Mutating an antibody against a bacterial GIY-YIG domain protein

The target, a bacterial GIY-YIG domain-containing protein, whose residues appear below without a prefix: MAYTVYVLKDELKNTYTGYTSDLERRIWEHNNKITRSTRKGKNWKVVYTKEFEIKSEALKYEQFLKSGKGRELLKSWGVV

The starting antibody Fv, with heavy (H:) and light (L:) chains each numbered sequentially: VH: QVQLQETGGGLVQPGGSMKISCVTSGFTFGATEISWVRQSPGKGLEWVAEIFLAPGLGTTYYAPSVKGRFTVSRDDSQNMVYLQMNNLRAEDTGIYYCAQTISAGSGMQYWGQGTTVTVSS VL: DIVLTQTPLTLPVSPGQRATISCRASQSLTIFSLNYLNWYQQKPGQPPKLLVHAGSNLASGVPARFSGSGSGTDFTLTIHPVEPEDFATYYCQQNGRYPQTFGGGTKLEIK

Predicted complex (target, then binder):
Amino acid sequence: MAYTVYVLKDELKNTYTGYTSDLERRIWEHNNKITRSTRKGKNWKVVYTKEFEIKSEALKYEQFLKSGKGRELLKSWGVV
Amino acid sequence: QVQLQETGGGLVQPGGSMKISCVTSGFTFGATEISWVRQSPGKGLEWVAEIFLAPGLGTTYYAPSVKGRFTVSRDDSQNMVYLQMNNLRAEDTGIYYCAQTISAGSGMQYWGQGTTVTVSS
Amino acid sequence: DIVLTQTPLTLPVSPGQRATISCRASQSLTIFSLNYLNWYQQKPGQPPKLLVHAGSNLASGVPARFSGSGSGTDFTLTIHPVEPEDFATYYCQQNGRYPQTFGGGTKLEIK
Repeated sequence: MAYTVYVLKDELKNTYTGYTSDLERRIWEHNNKITRSTRKGKNWKVVYTKEFEIKSEALKYEQFLKSGKGRELLKSWGVV
Repeated sequence: QVQLQETGGGLVQPGGSMKISCVTSGFTFGATEISWVRQSPGKGLEWVAEIFLAPGLGTTYYAPSVKGRFTVSRDDSQNMVYLQMNNLRAEDTGIYYCAQTISAGSGMQYWGQGTTVTVSS
Repeated sequence: DIVLTQTPLTLPVSPGQRATISCRASQSLTIFSLNYLNWYQQKPGQPPKLLVHAGSNLASGVPARFSGSGSGTDFTLTIHPVEPEDFATYYCQQNGRYPQTFGGGTKLEIK
């Protein structure tokens, strides 16, 4: 699997949805305040991952999870 | 309230084809997956295939034992997931379940009752 | 493919006692502290029923006498106390890597 869609949650219960080809590096970047959208969060932890072989499918899924319906789904899962 | 029901099983000769169905109810939104899982006395439980139900996403995955022979698909207007099985072998004999993953990274929360596929000469 | 080895194959216990079932994976099932190991119960003539997901989380409606633990390659399902309705076959399953795979099962039998 070449691409990972992921969801993060920090200790303040903020959430972030993204995708990456290198999950370890990307999570490190989030927790070292390199990424603008998550810079103010603290101790980001991975709470969901899903792997994809094809980049365009990972991107479509990420966009879905960022939508209103996607956020409702994440809430119903107890992730957020 | 989520309910799954498989149909379409039966007897088929080696080399033949069969299509089985999973009718779903109690959900309409994406980011869930439906898996096909089969069970036989000799091989226990075996994950066969999976399809994402997210809108606009047609991602599928297959076990190596069935890749190239089986195709999973969906019809959202009918709330149906299908498994088309071609070039069937005796080893494909078993009870076929459809199962839904509900929570992120979790297992298969809802299962149908299964449909039996028998491949025999 | 990740092979899951369950022990024991058959576990005789009496109601009221503790049952411990092991699942060992050929590769780590832990990715960033997420454990991709699930437990199912199956009774004859029924589909599997999810008991535990993500290593240690009880599925909705599952009694607290069931618990899952472990990480990496070693996972355990514990039933304490065993009740008469718990005699069944138990399977572990990994969903961290494709293809998803199941263990061979452990039959919990009345002693």

All structures and outcomes here are computed rather than measured, so real binding may differ.

Is binding preserved, improved or reduced by H:Leu57→Ile/L:Phe32→Val? In the starting design, our first reference, H:Leu57 rests against Glu57, Lys60 and Tyr61 on a target helix. L:Phe32 covers Leu23, Glu24, Ile27 and Val46.

Prediction: Greatly improved, and this mutant becomes the reference. Isoleucine keeps Lys60 and Tyr61, while valine keeps Ile27 and Val46. The contact map shrinks, so it does not explain the gain. A compact side chain may fit the hydrophobic patch better than a ring, but neither replacement is tested alone.

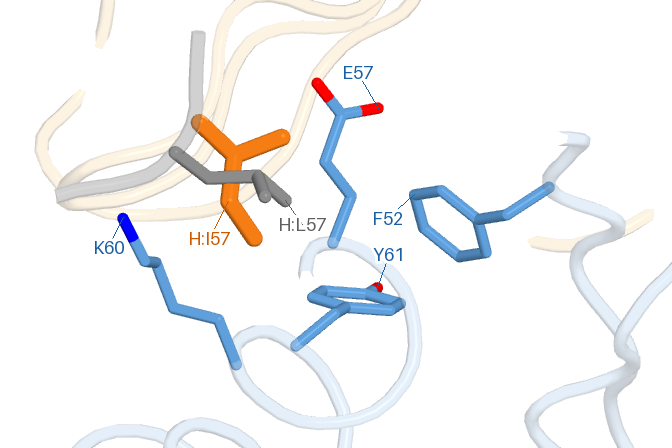
H:Leu57→Ile beside target Glu57, Lys60 and Tyr61, with the old side chain gray, the new one orange and the target blue. The close-ups each come from a single predicted structure, whose polar contacts are dashed; the discussion ignores those that don't recur across predictions.

What is the call on H:Phe52→Leu/H:Pro55→Leu: keep, cut or indifferent? In CDR-H2, the phenylalanine lies against Lys50, Tyr61 and the target's own Phe52, and the proline meets Phe64.

Prediction: Cut; binding worsens. H:Leu52 loses Lys50, and H:Leu55 only grazes Phe64. CDR-H1 makes new contacts with Ser76 and Trp77, but H:Ala31 loses its own. Leucine may be a poor match for the flat ring and rigid turn it replaces.

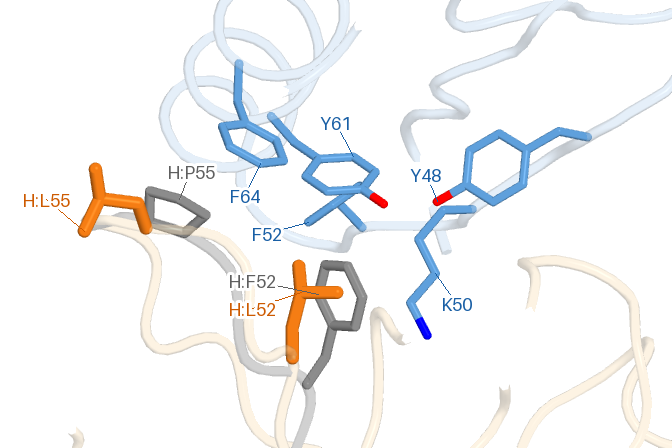
H:Phe52→Leu/H:Pro55→Leu near target Lys50, Phe52, Tyr61 and Phe64.

Is the L:Ser33→Asp/L:Tyr36→Gln mutant a stronger binder? The serine touches Lys45 and hydrogen-bonds to the Val46 backbone, and the tyrosine hydrogen-bonds to Thr49.

Prediction: No, it is much weaker. Both hydrogen bonds survive, so the contacts say little about why. Burying a charge or losing the aromatic ring could be costly.

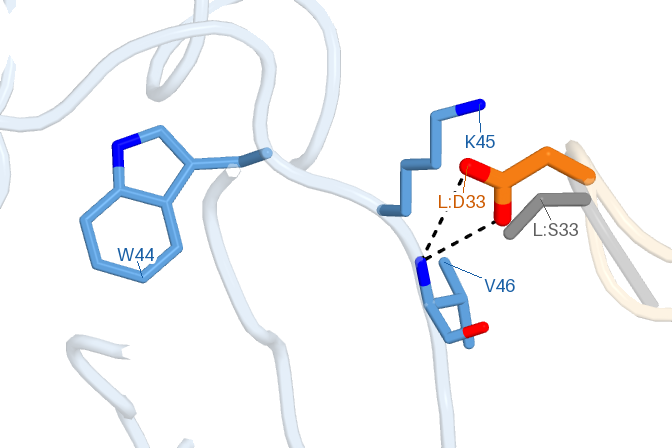
L:Ser33→Asp beside target Trp44, Lys45 and Val46.

Does H:Ala31→Gly/H:Ser106→Thr leave binding better or worse than the reference? The alanine touches Tyr61 and Trp77, while the serine has no lasting contact with the target.

Prediction: Worse. Glycine merely brushes Tyr61, Leu73 and Trp77, and threonine stays out of contact. Removing a methyl group from beside these aromatic rings is a plausible cause.

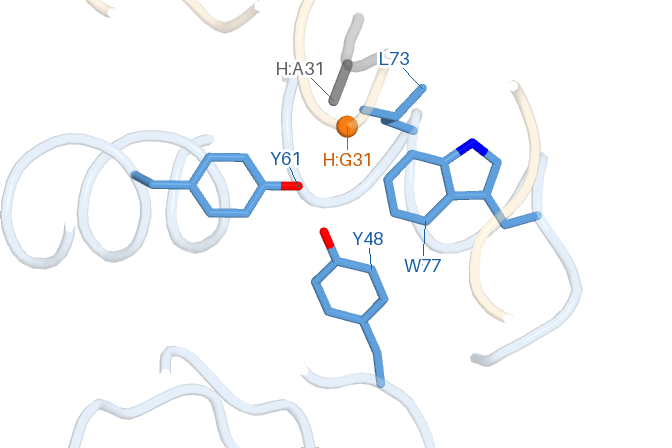
H:Ala31→Gly near target Tyr61, Leu73 and Trp77.

What is the binding outcome of H:Gly30→Glu/L:Gly96→Asn? Both glycines are peripheral, the first grazing Phe64 and Leu73 and the second Glu51.

Prediction: Impaired binding. Neither new side chain finds a firm partner, and the backbone hydrogen bond from H:Ile102 to Trp77 disappears. The loops may depend on glycine's flexibility.

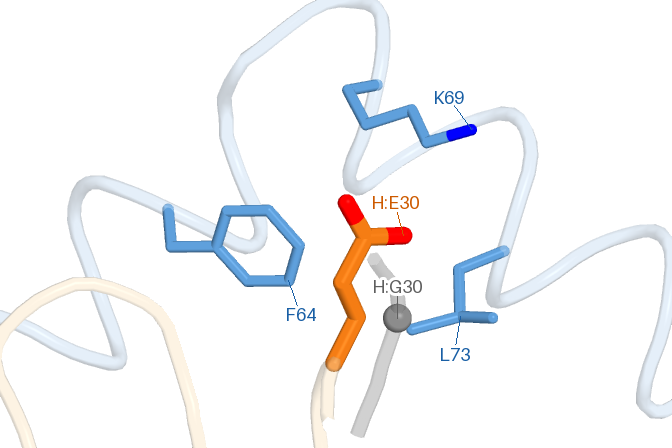
H:Gly30→Glu near target Phe64, Lys69 and Leu73.

H:Ala31→Gly/H:Ile57→Leu: keep or toss? The alanine sits against Tyr61 and Trp77, and the isoleucine against Lys60 and Tyr61.

Prediction: Toss; binding worsens sharply. Leucine regains Glu57, but glycine leaves both aromatic rings. Both mutants carrying H:Gly31 fare badly, which casts suspicion on it, although the contacts do not explain the larger drop here.

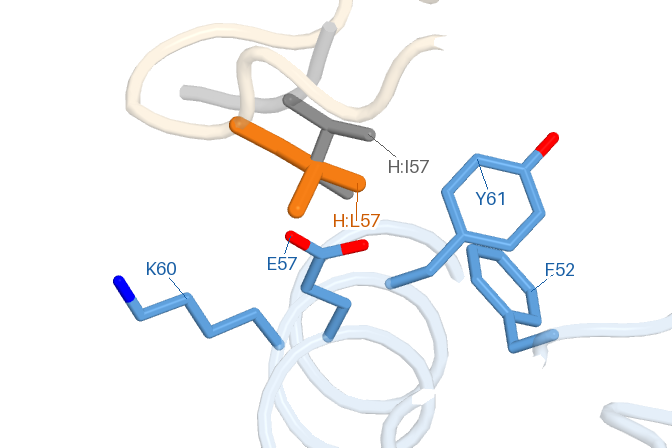
H:Ile57→Leu beside target Glu57, Lys60 and Tyr61.

Does H:Glu33→Ile/L:Tyr98→Glu preserve, improve or reduce binding? Both original residues engage Lys50, the glutamate through a salt bridge and the tyrosine through a hydrogen bond.

Prediction: Greatly reduced. Both interactions vanish, as does the salt bridge from H:Glu50, and the new light-chain glutamate does not engage the target. Lys50 probably needs well-placed polar partners, which a nearby negative charge cannot simply replace.

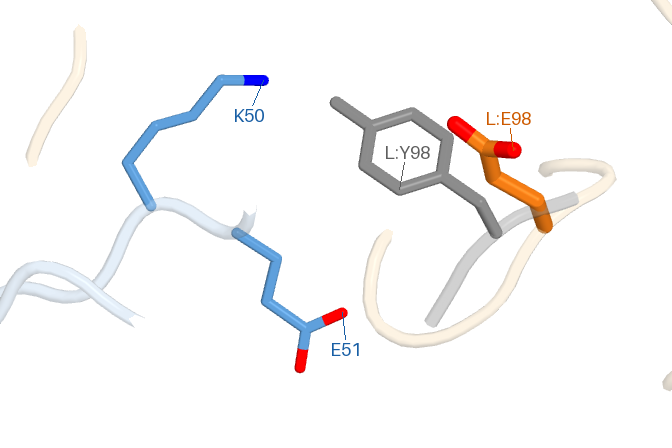
L:Tyr98→Glu near target Lys50 and Glu51.

Keep, cut or indifferent on H:Ile102→Thr/L:Tyr36→Trp? The isoleucine's backbone hydrogen-bonds to Trp77, and the tyrosine bonds to Thr49.

Prediction: Cut; binding is far worse. Threonine drops out of contact, tryptophan leans on Thr49 without bonding, and L:Leu34 loses Val47 and Tyr48. With glutamine also in a weaker mutant, position L:36 may need tyrosine's combination of ring and hydroxyl.

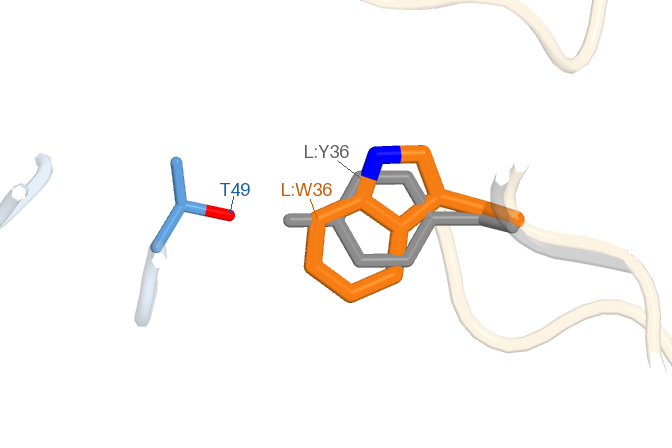
L:Tyr36→Trp beside target Thr49.

Does H:Thr59→Asn/H:Ala104→Phe make a stronger binder? The threonine touches and hydrogen-bonds to Glu57. The alanine, in CDR-H3, nestles against Tyr48 and Trp77.

Prediction: No, a much weaker one. Asparagine keeps the bond and adds target Phe52, while phenylalanine adds Val79. The extra contacts do not account for the loss, though a bulky ring might strain a site that accommodates alanine.

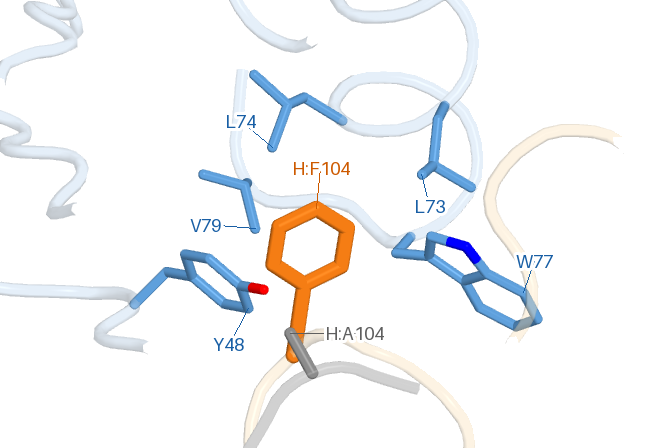
H:Ala104→Phe among target Tyr48, Trp77 and Val79.

Is binding better or worse than the reference with H:Ser103→Tyr/H:Ala104→Pro? The serine touches Trp77, and the alanine touches Tyr48 and Trp77.

Prediction: Better, and this mutant is the new reference. Tyrosine spreads across Tyr48, Trp77 and Val79. Proline stays against Trp77, and its backbone hydrogen-bonds to Tyr48. Broader aromatic packing and a stiffer loop may together outweigh the losses, which include the H:Ile102 bond to Trp77.

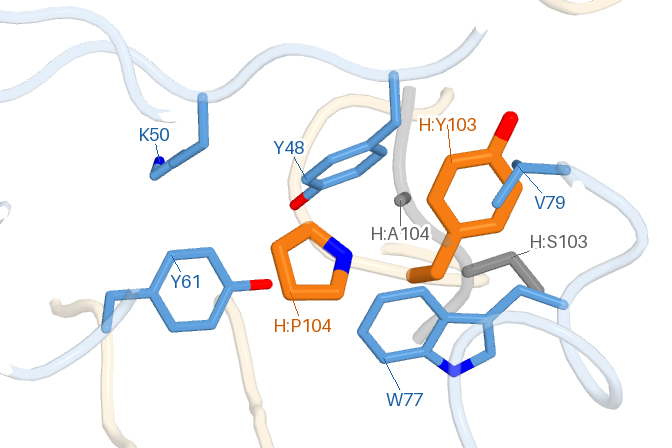
H:Ser103→Tyr/H:Ala104→Pro near target Tyr48, Trp77 and Val79, with the old binder laid onto the new pose.

How would you characterise binding after H:Pro104→Phe/L:Ser33→Phe? The proline touches Trp77 and bonds to Tyr48 through its backbone, and the serine bonds to the Val46 backbone.

Prediction: Severely impaired binding. H:Phe104 lies against Thr49 and Lys50 instead, L:Phe33 finds no stable partner, and both hydrogen bonds go. Each site seems better suited to a small residue.

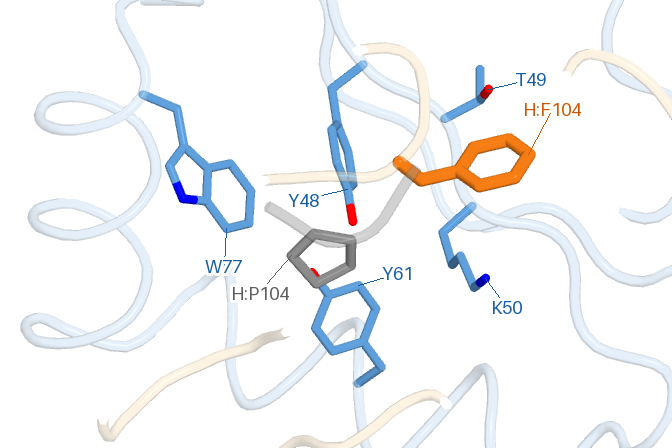
H:Pro104→Phe near target Tyr48, Thr49, Lys50 and Trp77.

H:Ile57→Leu/H:Gly105→Asn: keep or toss? The isoleucine touches Lys60 and Tyr61, while the glycine makes no consistent contact.

Prediction: Keep; binding improves, and the reference now carries both replacements. Asparagine hydrogen-bonds to the Thr49 backbone, and leucine reaches Glu57 again, although a backbone bond from H:Gly56 to Lys60 is lost. Leucine has appeared in a much weaker mutant too, so the new bond to the target strand is an attractive but unproven explanation.

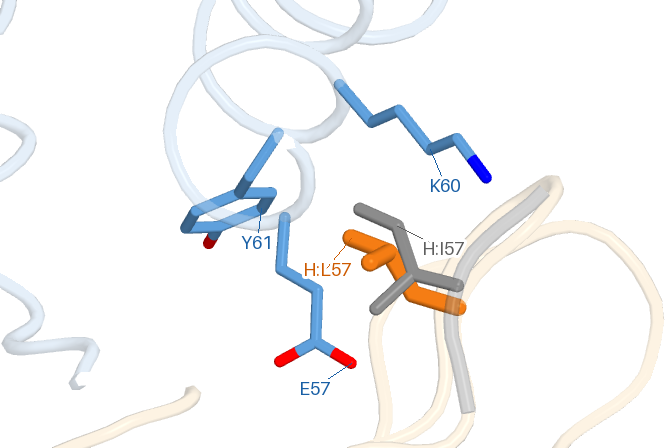
H:Ile57→Leu against target Glu57, Lys60 and Tyr61.

Is binding preserved, improved or reduced following H:Phe52→Ile/H:Pro104→Ile? The phenylalanine meets target Lys50, Phe52 and Tyr61, and the proline holds Tyr48 and Trp77.

Prediction: Greatly reduced. H:Ile52 keeps the same neighbours. H:Ile104 touches Val47, Tyr48, Trp77 and Val79 but lacks the backbone bond, and CDR-L1 loses its bond to Val46 and its contact with Tyr48. Added bulk at H:104 may be displacing the light chain.

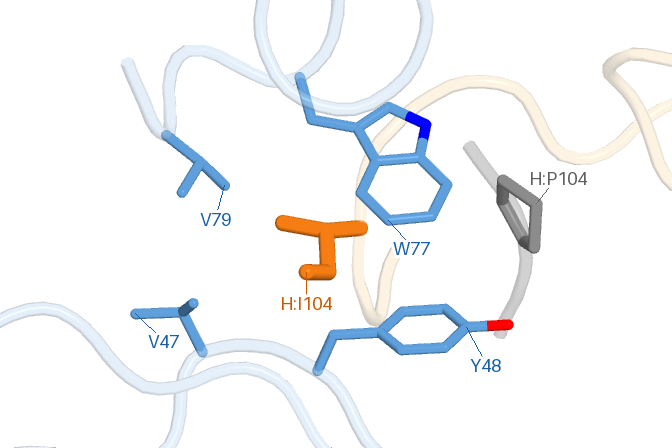
H:Pro104→Ile among target Val47, Tyr48, Trp77 and Val79, with the old binder laid onto the new pose.

What is the call on H:Phe52→Arg/H:Tyr103→Leu: keep, cut or indifferent? The phenylalanine adjoins target Lys50, Phe52 and Tyr61, and the tyrosine covers Tyr48, Trp77 and Val79.

Prediction: Cut; binding falls steeply. Arginine bonds to the Glu51 backbone but brings positive charge close to Lys50, whose salt bridge with H:Glu50 breaks. Leucine disengages, and the H:Pro104 bond to Tyr48 goes. Charge repulsion and lost packing probably both contribute.

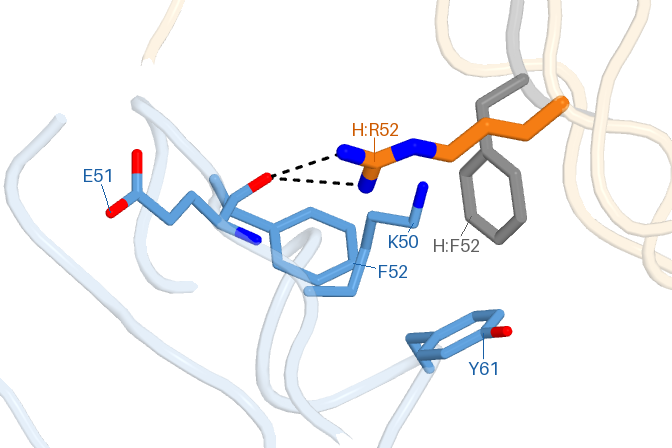
H:Phe52→Arg near target Lys50, Glu51, Phe52 and Tyr61.

Is the H:Pro55→Ile/H:Tyr103→Leu mutant a stronger binder? The proline rests on Phe64, and the tyrosine on Tyr48, Trp77 and Val79.

Prediction: No, it is weaker. Isoleucine retains Phe64, but leucine again leaves the target and the H:Pro104 hydrogen bond again disappears. The repetition suggests that tyrosine both covers this patch and helps position its neighbour.

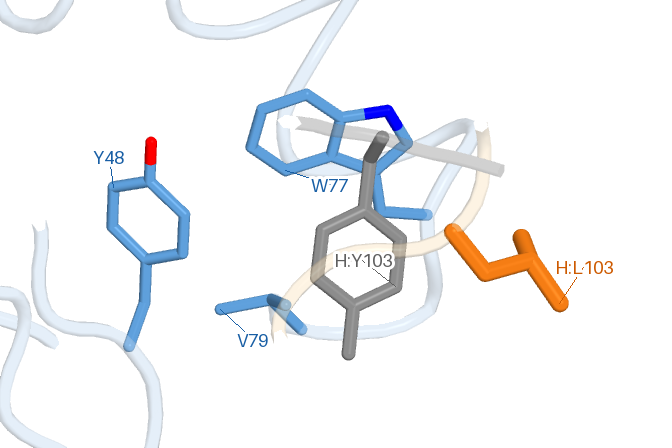
H:Tyr103→Leu near target Tyr48, Trp77 and Val79.

Does H:Thr59→Ile/L:Ile31→Pro bind better or worse than the reference? The threonine hydrogen-bonds to Glu57, and the isoleucine only skims Leu23 and Glu51.

Prediction: Far worse. The antibody shifts on the target, H:Ile59 touches target Phe52 and Glu57 without bonding, and proline makes no lasting contact. The missing hydroxyl or a reshaped CDR-L1 could be responsible. Asparagine kept the bond in an earlier, much weaker mutant, so that bond alone is no guarantee.

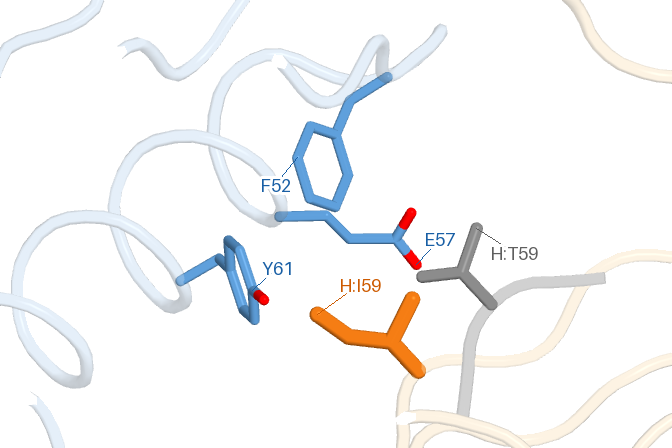
H:Thr59→Ile near target Phe52, Glu57 and Tyr61.

What is the binding outcome of H:Gly30→Phe/H:Leu57→Phe? The glycine lightly touches Phe64 and Leu73, and the leucine lies along Glu57, Lys60 and Tyr61.

Prediction: Impaired binding. H:Phe30 remains peripheral. H:Phe57 adds target Phe52, but Lys50 loses its hydrogen bond from L:Tyr98 and its contact with H:Tyr61. The larger rings may disturb the seating around that lysine.

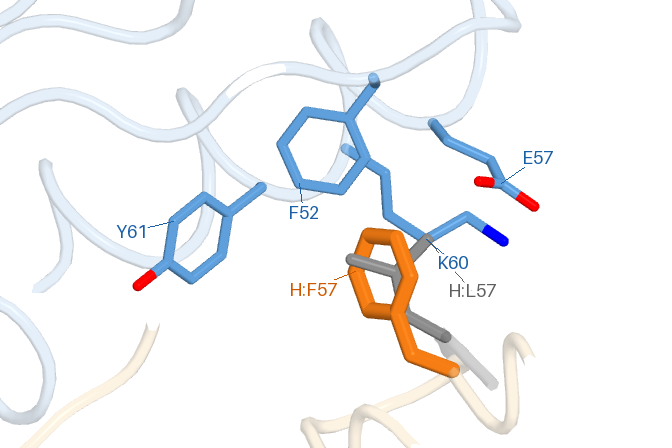
H:Leu57→Phe among target Phe52, Glu57, Lys60 and Tyr61.

H:Phe52→Thr/L:Val32→Tyr: keep or toss? The phenylalanine contacts target Lys50, Phe52 and Tyr61, while the valine now touches Leu23, Ile27 and Val46.

Prediction: Toss; binding is much worse. Threonine loses target Phe52, tyrosine loses Leu23, and the hydrogen bonds to Val46 and Tyr48 go. This fits a preference for a ring at H:52 and a compact residue at L:32, without separating the two.

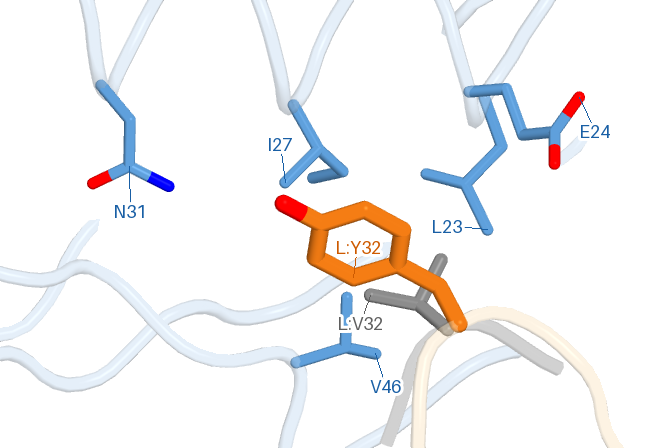
L:Val32→Tyr near target Leu23, Ile27 and Val46.

The best design is the reference established by H:Ile57→Leu/H:Gly105→Asn. It is predicted to bind far better than the start, with a confidently modelled interface. With H:57 back at leucine, its net replacements are H:Ser103→Tyr/H:Ala104→Pro/H:Gly105→Asn/L:Phe32→Val.

Its sequence is: VH: QVQLQETGGGLVQPGGSMKISCVTSGFTFGATEISWVRQSPGKGLEWVAEIFLAPGLGTTYYAPSVKGRFTVSRDDSQNMVYLQMNNLRAEDTGIYYCAQTIYPNSGMQYWGQGTTVTVSS VL: DIVLTQTPLTLPVSPGQRATISCRASQSLTIVSLNYLNWYQQKPGQPPKLLVHAGSNLASGVPARFSGSGSGTDFTLTIHPVEPEDFATYYCQQNGRYPQTFGGGTKLEIK

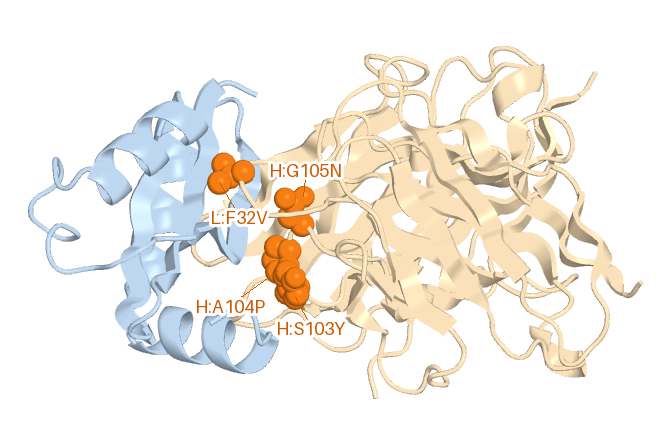
The final complex, with the target pale blue, the binder pale orange and side chains that differ from the start shown as orange spheres.

What does this target want? Every mutant pairs two replacements, so preferences at single positions are inferences. Around Lys50, the predictions favor salt bridges from H:Glu33 and H:Glu50, a hydrogen bond from L:Tyr98 and an aromatic ring at H:52. Over Tyr48, Trp77 and Val79, they favor tyrosine at H:103 followed by a compact proline, with H:Ala31 beside Trp77.

Along the strand from Val46 to Thr49, they favor hydrogen bonds from L:Ser33, L:Tyr36 and H:Asn105, with L:Leu34 alongside and a small hydrophobic residue at L:32. On the helix running from Glu57 to Phe64, they favor proline at H:55, leucine or isoleucine at H:57 and threonine at H:59.

The predictions argue against positive charge near Lys50, bulky side chains at H:104, L:32 or L:33, glycine at H:31 and replacing H:Gly30. Extra contacts often come with weaker predicted binding, so a replacement that adds them is most promising when it also leaves the polar network along the target strand intact.